The target is a phage head-tail adapter protein from Bacillales.

Target sequence: MLYDEFPHTVKIKEEKSVSNGSGGSTKRWEVTSEFECFMDSPSSSRLVEMKQLGVSFHRDMYYPYGIEIPVKARIEFEGVEYTAAGDAEDQGGMNEIMRLPLKRV

Starting antibody Fv, numbered sequentially along each chain: VH: QVQLVQSGAEVKKPGASVKVSCKAFGYSFKYFDMHWVRQAPGQGLEWVGWIRIKTGKTNYAQKFQGRVTMTRDTSISTAYMELSRLRSDDTAVYYCARELEYSGRFNRMGYWGQGTMVTVSS VL: DIQMTQSPSSVSASVGDRVTIACRASQSDDNRYNWYQQRPGKAPQLLIYAASYLRSGVPSRFSGSGSGTDFTLTINSLQPEDFATYYCQQSDDGLATFGGGTKLEIK

This is the structural model for those sequences.
Amino acid sequence: MLYDEFPHTVKIKEEKSVSNGSGGSTKRWEVTSEFECFMDSPSSSRLVEMKQLGVSFHRDMYYPYGIEIPVKARIEFEGVEYTAAGDAEDQGGMNEIMRLPLKRV
Amino acid sequence: QVQLVQSGAEVKKPGASVKVSCKAFGYSFKYFDMHWVRQAPGQGLEWVGWIRIKTGKTNYAQKFQGRVTMTRDTSISTAYMELSRLRSDDTAVYYCARELEYSGRFNRMGYWGQGTMVTVSS
Amino acid sequence: DIQMTQSPSSVSASVGDRVTIACRASQSDDNRYNWYQQRPGKAPQLLIYAASYLRSGVPSRFSGSGSGTDFTLTINSLQPEDFATYYCQQSDDGLATFGGGTKLEIK
Repeated sequence: MLYDEFPHTVKIKEEKSVSNGSGGSTKRWEVTSEFECFMDSPSSSRLVEMKQLGVSFHRDMYYPYGIEIPVKARIEFEGVEYTAAGDAEDQGGMNEIMRLPLKRV
Repeated sequence: QVQLVQSGAEVKKPGASVKVSCKAFGYSFKYFDMHWVRQAPGQGLEWVGWIRIKTGKTNYAQKFQGRVTMTRDTSISTAYMELSRLRSDDTAVYYCARELEYSGRFNRMGYWGQGTMVTVSS
Repeated sequence: DIQMTQSPSSVSASVGDRVTIACRASQSDDNRYNWYQQRPGKAPQLLIYAASYLRSGVPSRFSGSGSGTDFTLTINSLQPEDFATYYCQQSDDGLATFGGGTKLEIK
């Protein structure tokens, strides 16, 4: 019924050090999880409000309370990678829906 | 602060059924699958299945097909596992465990209930 | 139907030792491989996901590696709280399968 409450899917990527066979390592980003969310474009008034607080961002991600997002994760949506632009905020304080502002990498 | 609180220990005779409950606290219950895992005394972990809380869709290990039913009541944030036609080798601790990730493809059991001992003896 | 072979079934070690536990899956599944710790009388806890990523709050002395069908858990410099049973687990096509467990005992 309300499956489309979160109509979008994002991939969570984390950095992995991979041995190069000569005693060193290289780094790559791997998909470690996925979840459904609502990837929203913020209103002009919200962009202005957040900029007055020193935050520049491109997307609001709404997602279920209780998802663990690694601190250094990248969030990929439709081929575009993002990082957290600020702290996740519990909408209404009810432990139901989180909002995380995201900025393009 | 995620917490899963399970119903108390059960003693059953062979042929009976048991229904174990798992009440969830501290997260958006409907958006995370719930796994059930059992452990016979002195033995390893055995996955029983999962339920997708949002839809009620289930996926059971082949061993339990036809004997297990998983349900939920979102109004009280509670998941249930019922196992029918009990045998003595169903004696085990039964755990509920919350999925960390939405997709179900990763089956990462990140938060566990305290376990419910079910003893089947004649 | 996936089979998980975990070895050894038990190991004795001293505090400060390095221990390696191995799992082999009958089928490969793109790093959908998890490790759990179970202390006596307690529910299991997830340590490592996606073969090599530590869950938040897990000490760095734990590491996971491997690919394809062969995976290992390594514990460097064992601590008293590490004496527990360890389980690997593979996820395949919406199903989960645990290894048989490795009991790590103090020598």

All structures and outcomes described here come from computation, and none has been measured in an experiment.

Q: VH Arg108, in CDR-H3, forms a hydrogen bond to the backbone of Thr32, on a strand of the target. How does the mutation VH R108K, which exchanges one positive side chain for another, compare with the starting design?

A: It scores above the starting design and is carried forward. Lysine keeps the bond to target Thr32. Elsewhere, VH Phe106 gains contact with target Val31, VL Asn31 bonds to that valine's backbone, and VH Ser28 bonds to the backbone of target Asn95. The smaller tip of lysine may let the surrounding loops settle closer.

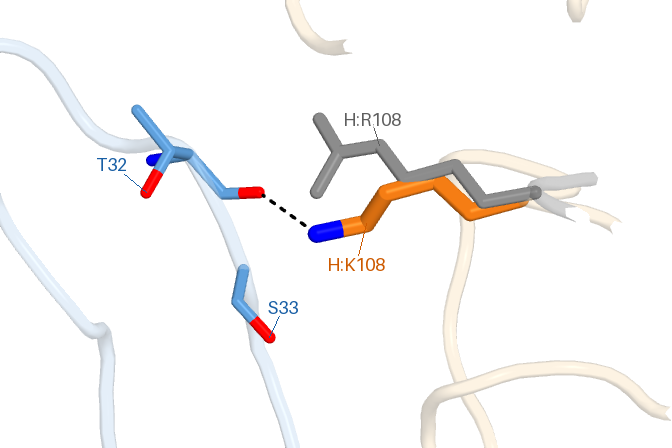
VH R108K beside target Thr32 and Ser33, with the old side chain in gray, the new one in orange and the target's residues in blue. Only one of the repeated predictions is pictured each time, with dashes for its possible hydrogen bonds; the text goes by what most predictions agree on, which may be fewer bonds.

Q: VH Lys108 now supplies the hydrogen bond to the backbone of target Thr32. What happens with VH K108H?

A: This variant underperforms the best design so far in silico, so lysine stays. Its modelled placement is too uncertain for contacts to be read. Histidine is shorter and mostly uncharged, which might suit the site less well than lysine or arginine, but that is only a guess from chemistry.

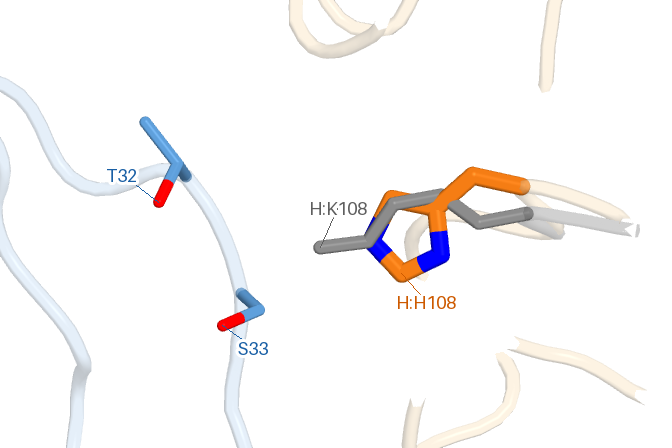
VH K108H, shown with target Thr32 and Ser33.

Q: In CDR-H1, VH Lys30 makes a salt bridge with Asp4 in a target loop. What does VH K30H do?

A: The mutation is predicted to be harmless, though it brings no gain and is not kept. Histidine finds no lasting contact with the target. The salt bridge therefore seems to contribute little, as is common when water competes for both charges.

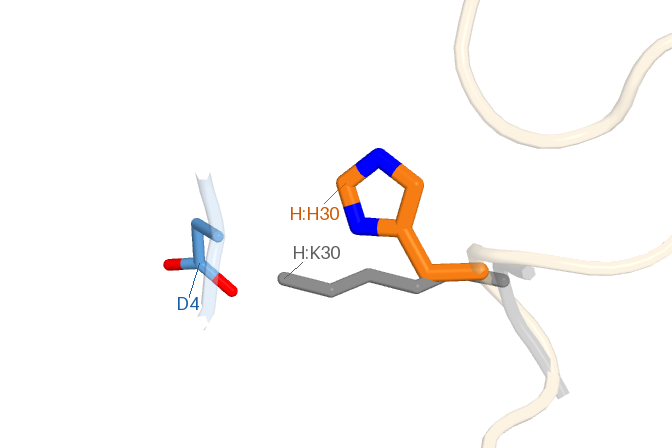
VH K30H next to target Asp4.

Q: VH Tyr111, at the end of CDR-H3, forms a hydrogen bond with target Glu68. How does the design fare when VH Y111S replaces it with a much smaller polar residue?

A: It comes out ahead in the prediction and becomes the best design so far. Serine has no consistent partner on the target. VH Lys54 gains a salt bridge with target Asp4, while the bonds from VH Tyr31 to the target's Asp4 backbone and from VL Asn31 to its Val31 backbone disappear. These exchanges do not clearly explain the gain.

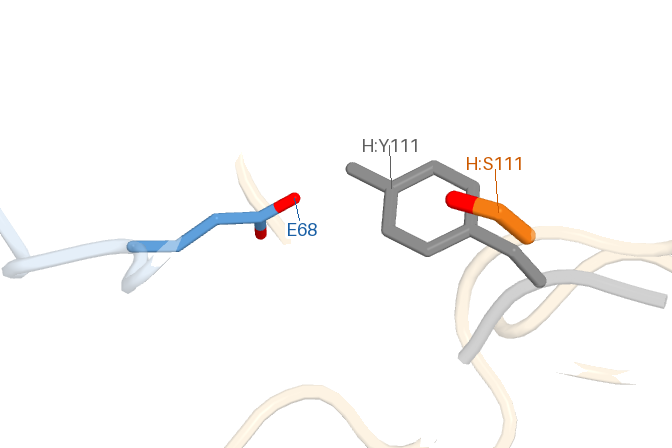
VH Y111S, with target Glu68 drawn alongside.

Q: In CDR-H3, VH Arg98 bonds to the backbone of target Gly66, and VH Lys108 to that of target Thr32. What follows from making VH R98S and VH K108D together?

A: The pair scores far below the best design so far and is dropped. The prediction offers no reliable arrangement of the complex. Removing positive charges and adding a negative one plausibly sits badly with this glutamate-rich surface, but the trial cannot divide the blame between the mutations.

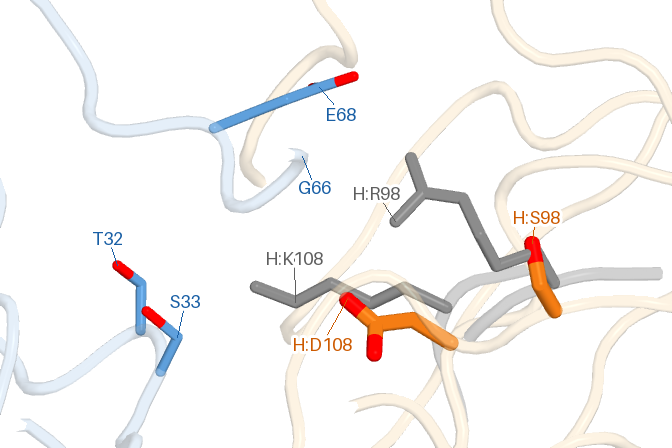
VH R98S and VH K108D among target Thr32, Ser33, Gly66 and Glu68.

Q: VH Ser28, in CDR-H1, rests against target Pro64 and shares a backbone-to-backbone hydrogen bond with target Tyr65. Its hydroxyl also bonds to the target backbone at Tyr65 and Glu96. What is the effect of removing that hydroxyl with VH S28A?

A: The result is expected to be a stronger binder, and the mutation is kept. Alanine preserves the backbone-to-backbone bond and nestles against target Pro64, Tyr65 and Glu96, while VH Tyr27 gains contact with target Tyr65. A hydroxyl must shed water to enter an interface, so a snug methyl group may be the better bargain here.

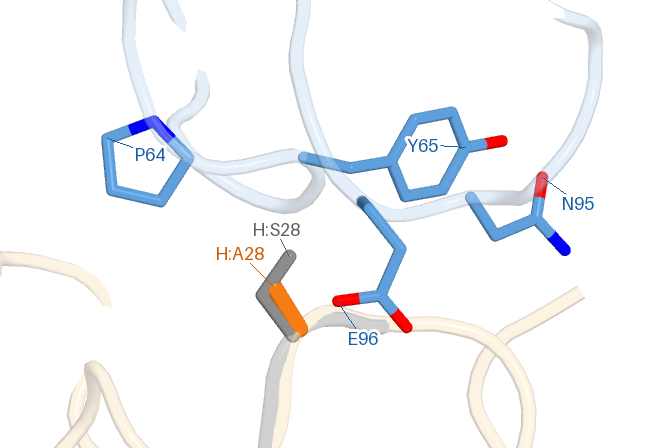
VH S28A with target Pro64, Tyr65, Asn95 and Glu96.

Q: VH Tyr102, in CDR-H3, lies against Glu36 on a target strand. How does VH Y102P turn out?

A: Proline is predicted to be harmful, and tyrosine remains. The new residue touches target Phe35 and Ile67 in place of Glu36, and VL Ala50 loses contact with target Thr32. Proline has little reach and restricts the backbone, so it may alter how the loop lies along the strand.

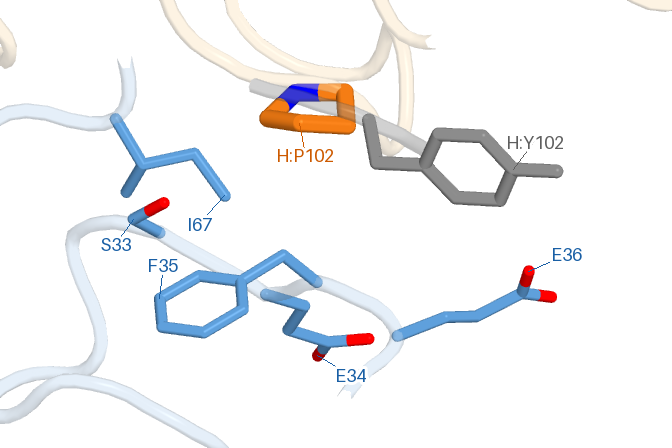
VH Y102P alongside target Ser33, Glu34, Phe35, Glu36 and Ile67.

Q: In CDR-L2, VL Tyr53 leans on target Glu14 and Thr32, with hydrogen bonds to the target's Glu14 backbone and Glu30 side chain. What comes of VL Y53S?

A: It scores about level with the best design so far and is not adopted. Serine forms hydrogen bonds with target Glu14 and Lys16, and that lysine also bonds to VL Ser52 and the backbone of VL Ala50. The new polar contacts appear to compensate for the missing ring.

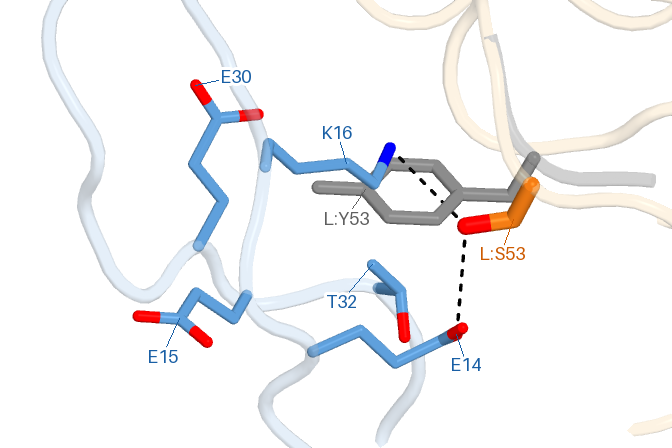
VL Y53S facing target Glu14, Glu15, Lys16, Glu30 and Thr32.

Q: VH Phe32, in CDR-H1, sits against the target's Pro64, Tyr65, Gly66 and Ile67, whereas VH Ser103, in CDR-H3, has no regular contact. How do VH F32M and VH S103D perform together?

A: They come out behind in the prediction, and neither is kept. Methionine reaches only target Gly66 and Ile67, the aspartate lands near the like charge of target Glu34, and VH Phe106 loses target Val31. Poorer coverage of the loop, charge repulsion or both could be responsible.

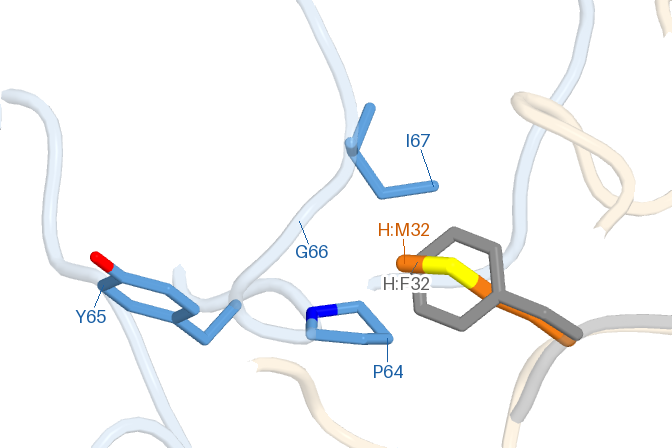
VH F32M with target Pro64, Tyr65, Gly66 and Ile67.

Q: VH Glu101, in CDR-H3, touches target Ser33 and bonds to the backbone of target Glu34. What if VH E101F puts an aromatic ring there?

A: The variant is expected to be a much weaker binder and is set aside. Phenylalanine contacts target Ser33 and Ile67, but the hydrogen bond is gone and VH Ala28 loses target Pro64. Even on an acidic target, a glutamate can apparently be valuable when it is placed to accept a bond from the backbone.

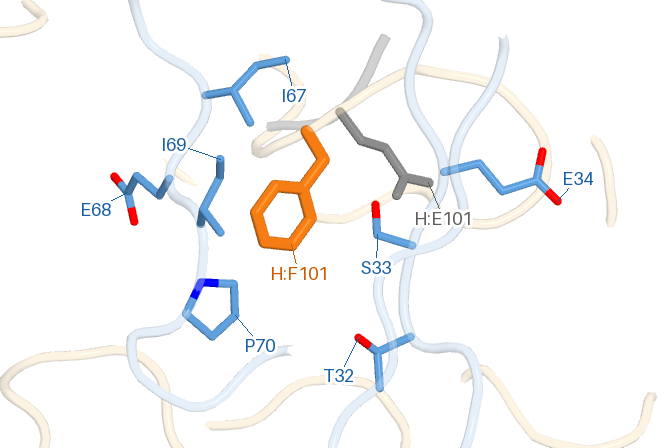
VH E101F amid target Thr32 to Glu34 and Ile67 to Pro70.

Q: VH Tyr102 still lies against target Glu36. How does the design respond to VH Y102R?

A: The prediction shows about a tie, so tyrosine stays. Arginine forms a salt bridge with target Glu36 and runs along target Glu34, while VH Arg105 comes near the like charge of target Lys11. These effects may cancel. Taken with the proline result, this suggests that the position accepts different long side chains that reach target Glu36 and leave the backbone unconstrained.

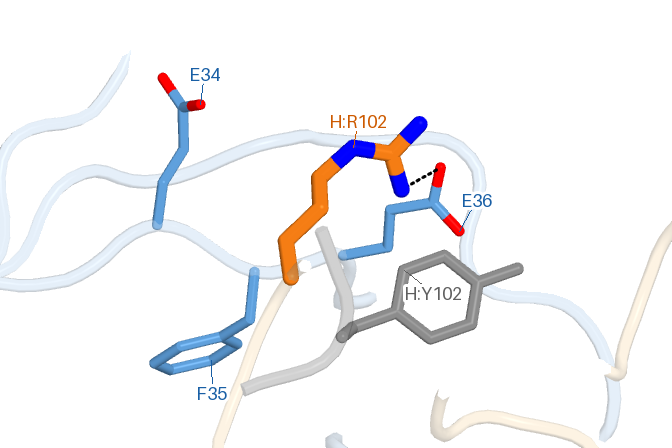
VH Y102R beside target Glu34, Phe35 and Glu36.

Q: VL Tyr49, a framework residue, forms a hydrogen bond with target Glu14 and presses against both it and target Thr32. What does the larger ring of VL Y49W bring?

A: It underperforms in silico by a wide margin and is discarded. Tryptophan only grazes target Glu14, Thr32, Glu68 and Pro70. VH Lys108 gains a bond to target Ser33, but VH Tyr27 loses target Tyr65. The bulkier ring probably cannot reproduce the close fit of tyrosine or the placement of its hydroxyl.

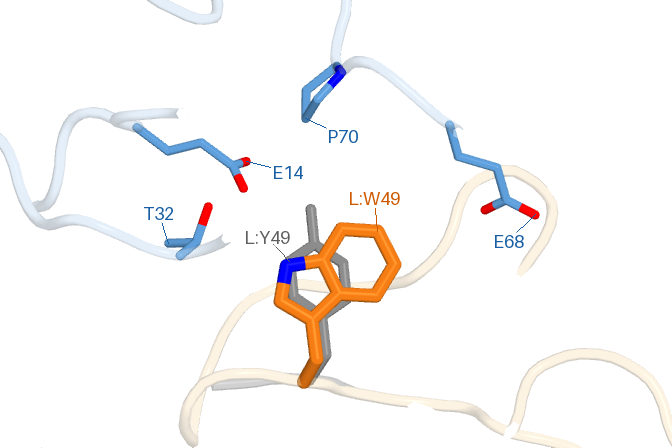
VL Y49W with target Glu14, Thr32, Glu68 and Pro70.

Q: In the best design so far, VH Arg105 of CDR-H3 just brushes target Glu34. Does VH R105N change the picture?

A: Hardly, since the mutation is predicted to be harmless without helping, and it is not carried forward. Asparagine makes no persistent contact with the target. The arginine's hold was already marginal, so there was probably little to lose.

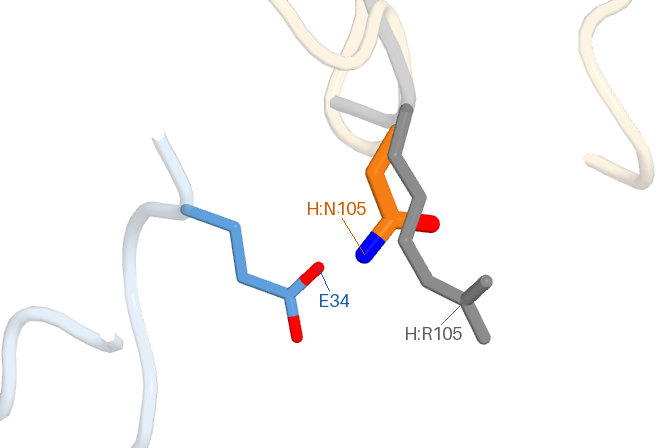
VH R105N near target Glu34.

Q: VH Lys108 continues to bond to the backbone of target Thr32. What does VH K108D do alone, with VH Arg98 left in place?

A: It comes out far behind in the prediction, and lysine is retained. Aspartate does not engage the target, and VH Leu100 loses contact with target Glu68. This mutation could thus account for the earlier pair's large drop, leaving the effect of VH R98S unknown. The series of arginine, lysine, histidine and aspartate suggests a need for a long, positive hydrogen-bond donor.

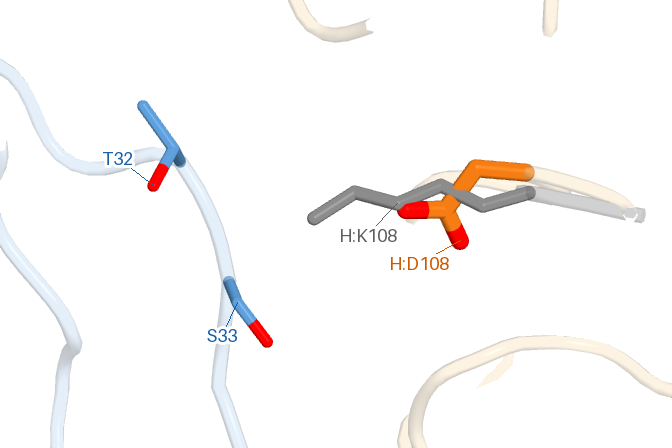
VH K108D, shown with target Thr32 and Ser33.

Q: VH Phe32 covers the target stretch from Pro64 to Ile67. What happens when VH F32Y adds a hydroxyl to its ring?

A: The mutation is predicted to be very harmful and is rejected. Tyrosine bonds to the target backbone at Pro64, Tyr65 and Ile67, and still lies against target Pro64, Gly66 and Ile67. However, VH Tyr27 loses target Tyr65, and VH Ala28 loses both its contact with target Pro64 and its backbone bond to target Tyr65. Making room for the hydroxyl seems to dislodge the neighboring part of CDR-H1, at a cost the new bonds do not repay.

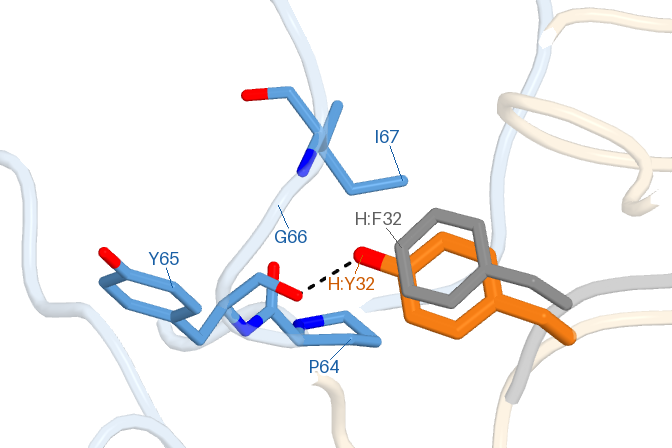
VH F32Y against target Pro64, Tyr65, Gly66 and Ile67.

Q: VH Tyr31, in CDR-H1, contacts target Phe6 and Pro64. VL Tyr53 touches target Glu14 and Thr32 and bonds to target Glu30 and the Glu14 backbone. How does the combination of VH Y31R and VL Y53L fare?

A: It outperforms the best design so far in silico, and both mutations are kept. Arginine maintains the contacts with target Phe6 and Pro64 and adds a bond to the backbone of target Asp4. Leucine rests on target Glu14 and Lys16. Nearby, VL Asn31 bonds to target Glu30, and VL Ala50 trades its contact with target Thr32 for a backbone bond to target Lys16. Arginine may suit the acidic surroundings, and leucine the hydrocarbon stems of its charged partners, but neither mutation can be credited separately.

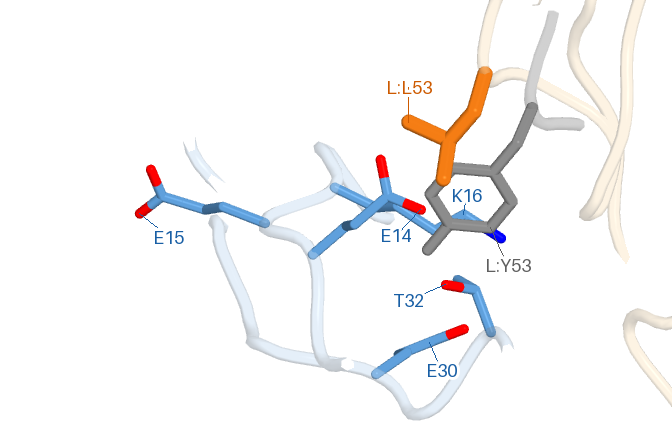
VL Y53L with target Glu14, Glu15, Lys16, Glu30 and Thr32.

The best design overall carries VH S28A, Y31R, R108K and Y111S together with VL Y53L. It scores far above the starting design, and its interface is predicted with confidence.

Its sequence: VH: QVQLVQSGAEVKKPGASVKVSCKAFGYAFKRFDMHWVRQAPGQGLEWVGWIRIKTGKTNYAQKFQGRVTMTRDTSISTAYMELSRLRSDDTAVYYCARELEYSGRFNKMGSWGQGTMVTVSS VL: DIQMTQSPSSVSASVGDRVTIACRASQSDDNRYNWYQQRPGKAPQLLIYAASLLRSGVPSRFSGSGSGTDFTLTINSLQPEDFATYYCQQSDDGLATFGGGTKLEIK

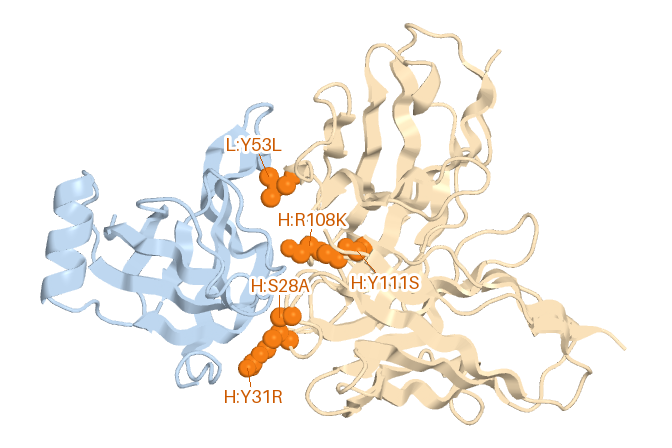
The whole final complex, with the target in pale blue, the binder in pale orange and the side chains that differ from the start as orange spheres.

The predictions favor a binder that grips this target's exposed backbone and fits closely around it. Along the target strand from Val31 to Glu36, they favor a long positive donor at VH 108, with lysine the best of those tried, and a hydrogen-bond acceptor such as glutamate at VH 101. Tyrosine or arginine serves at VH 102, and VH Phe106 adds nonpolar contact. At the target stretch from Pro64 to Ile67, they favor a small nonpolar residue at VH 28 and phenylalanine at VH 32, with VH Arg31 and VH Arg98 alongside. Near target Glu14 and Lys16, tyrosine is preferred at VL 49, while VL 53 does not need a ring. VH 30 and VH 105 tolerate the substitutions tried, and serine is favored over tyrosine at VH 111.

The predictions argue against histidine or aspartate at VH 108, proline at VH 102, phenylalanine at VH 101, and enlarging the well-seated rings at VH 32 and VL 49. Above all, they suggest judging a new hydrogen bond by what happens to the contacts around it.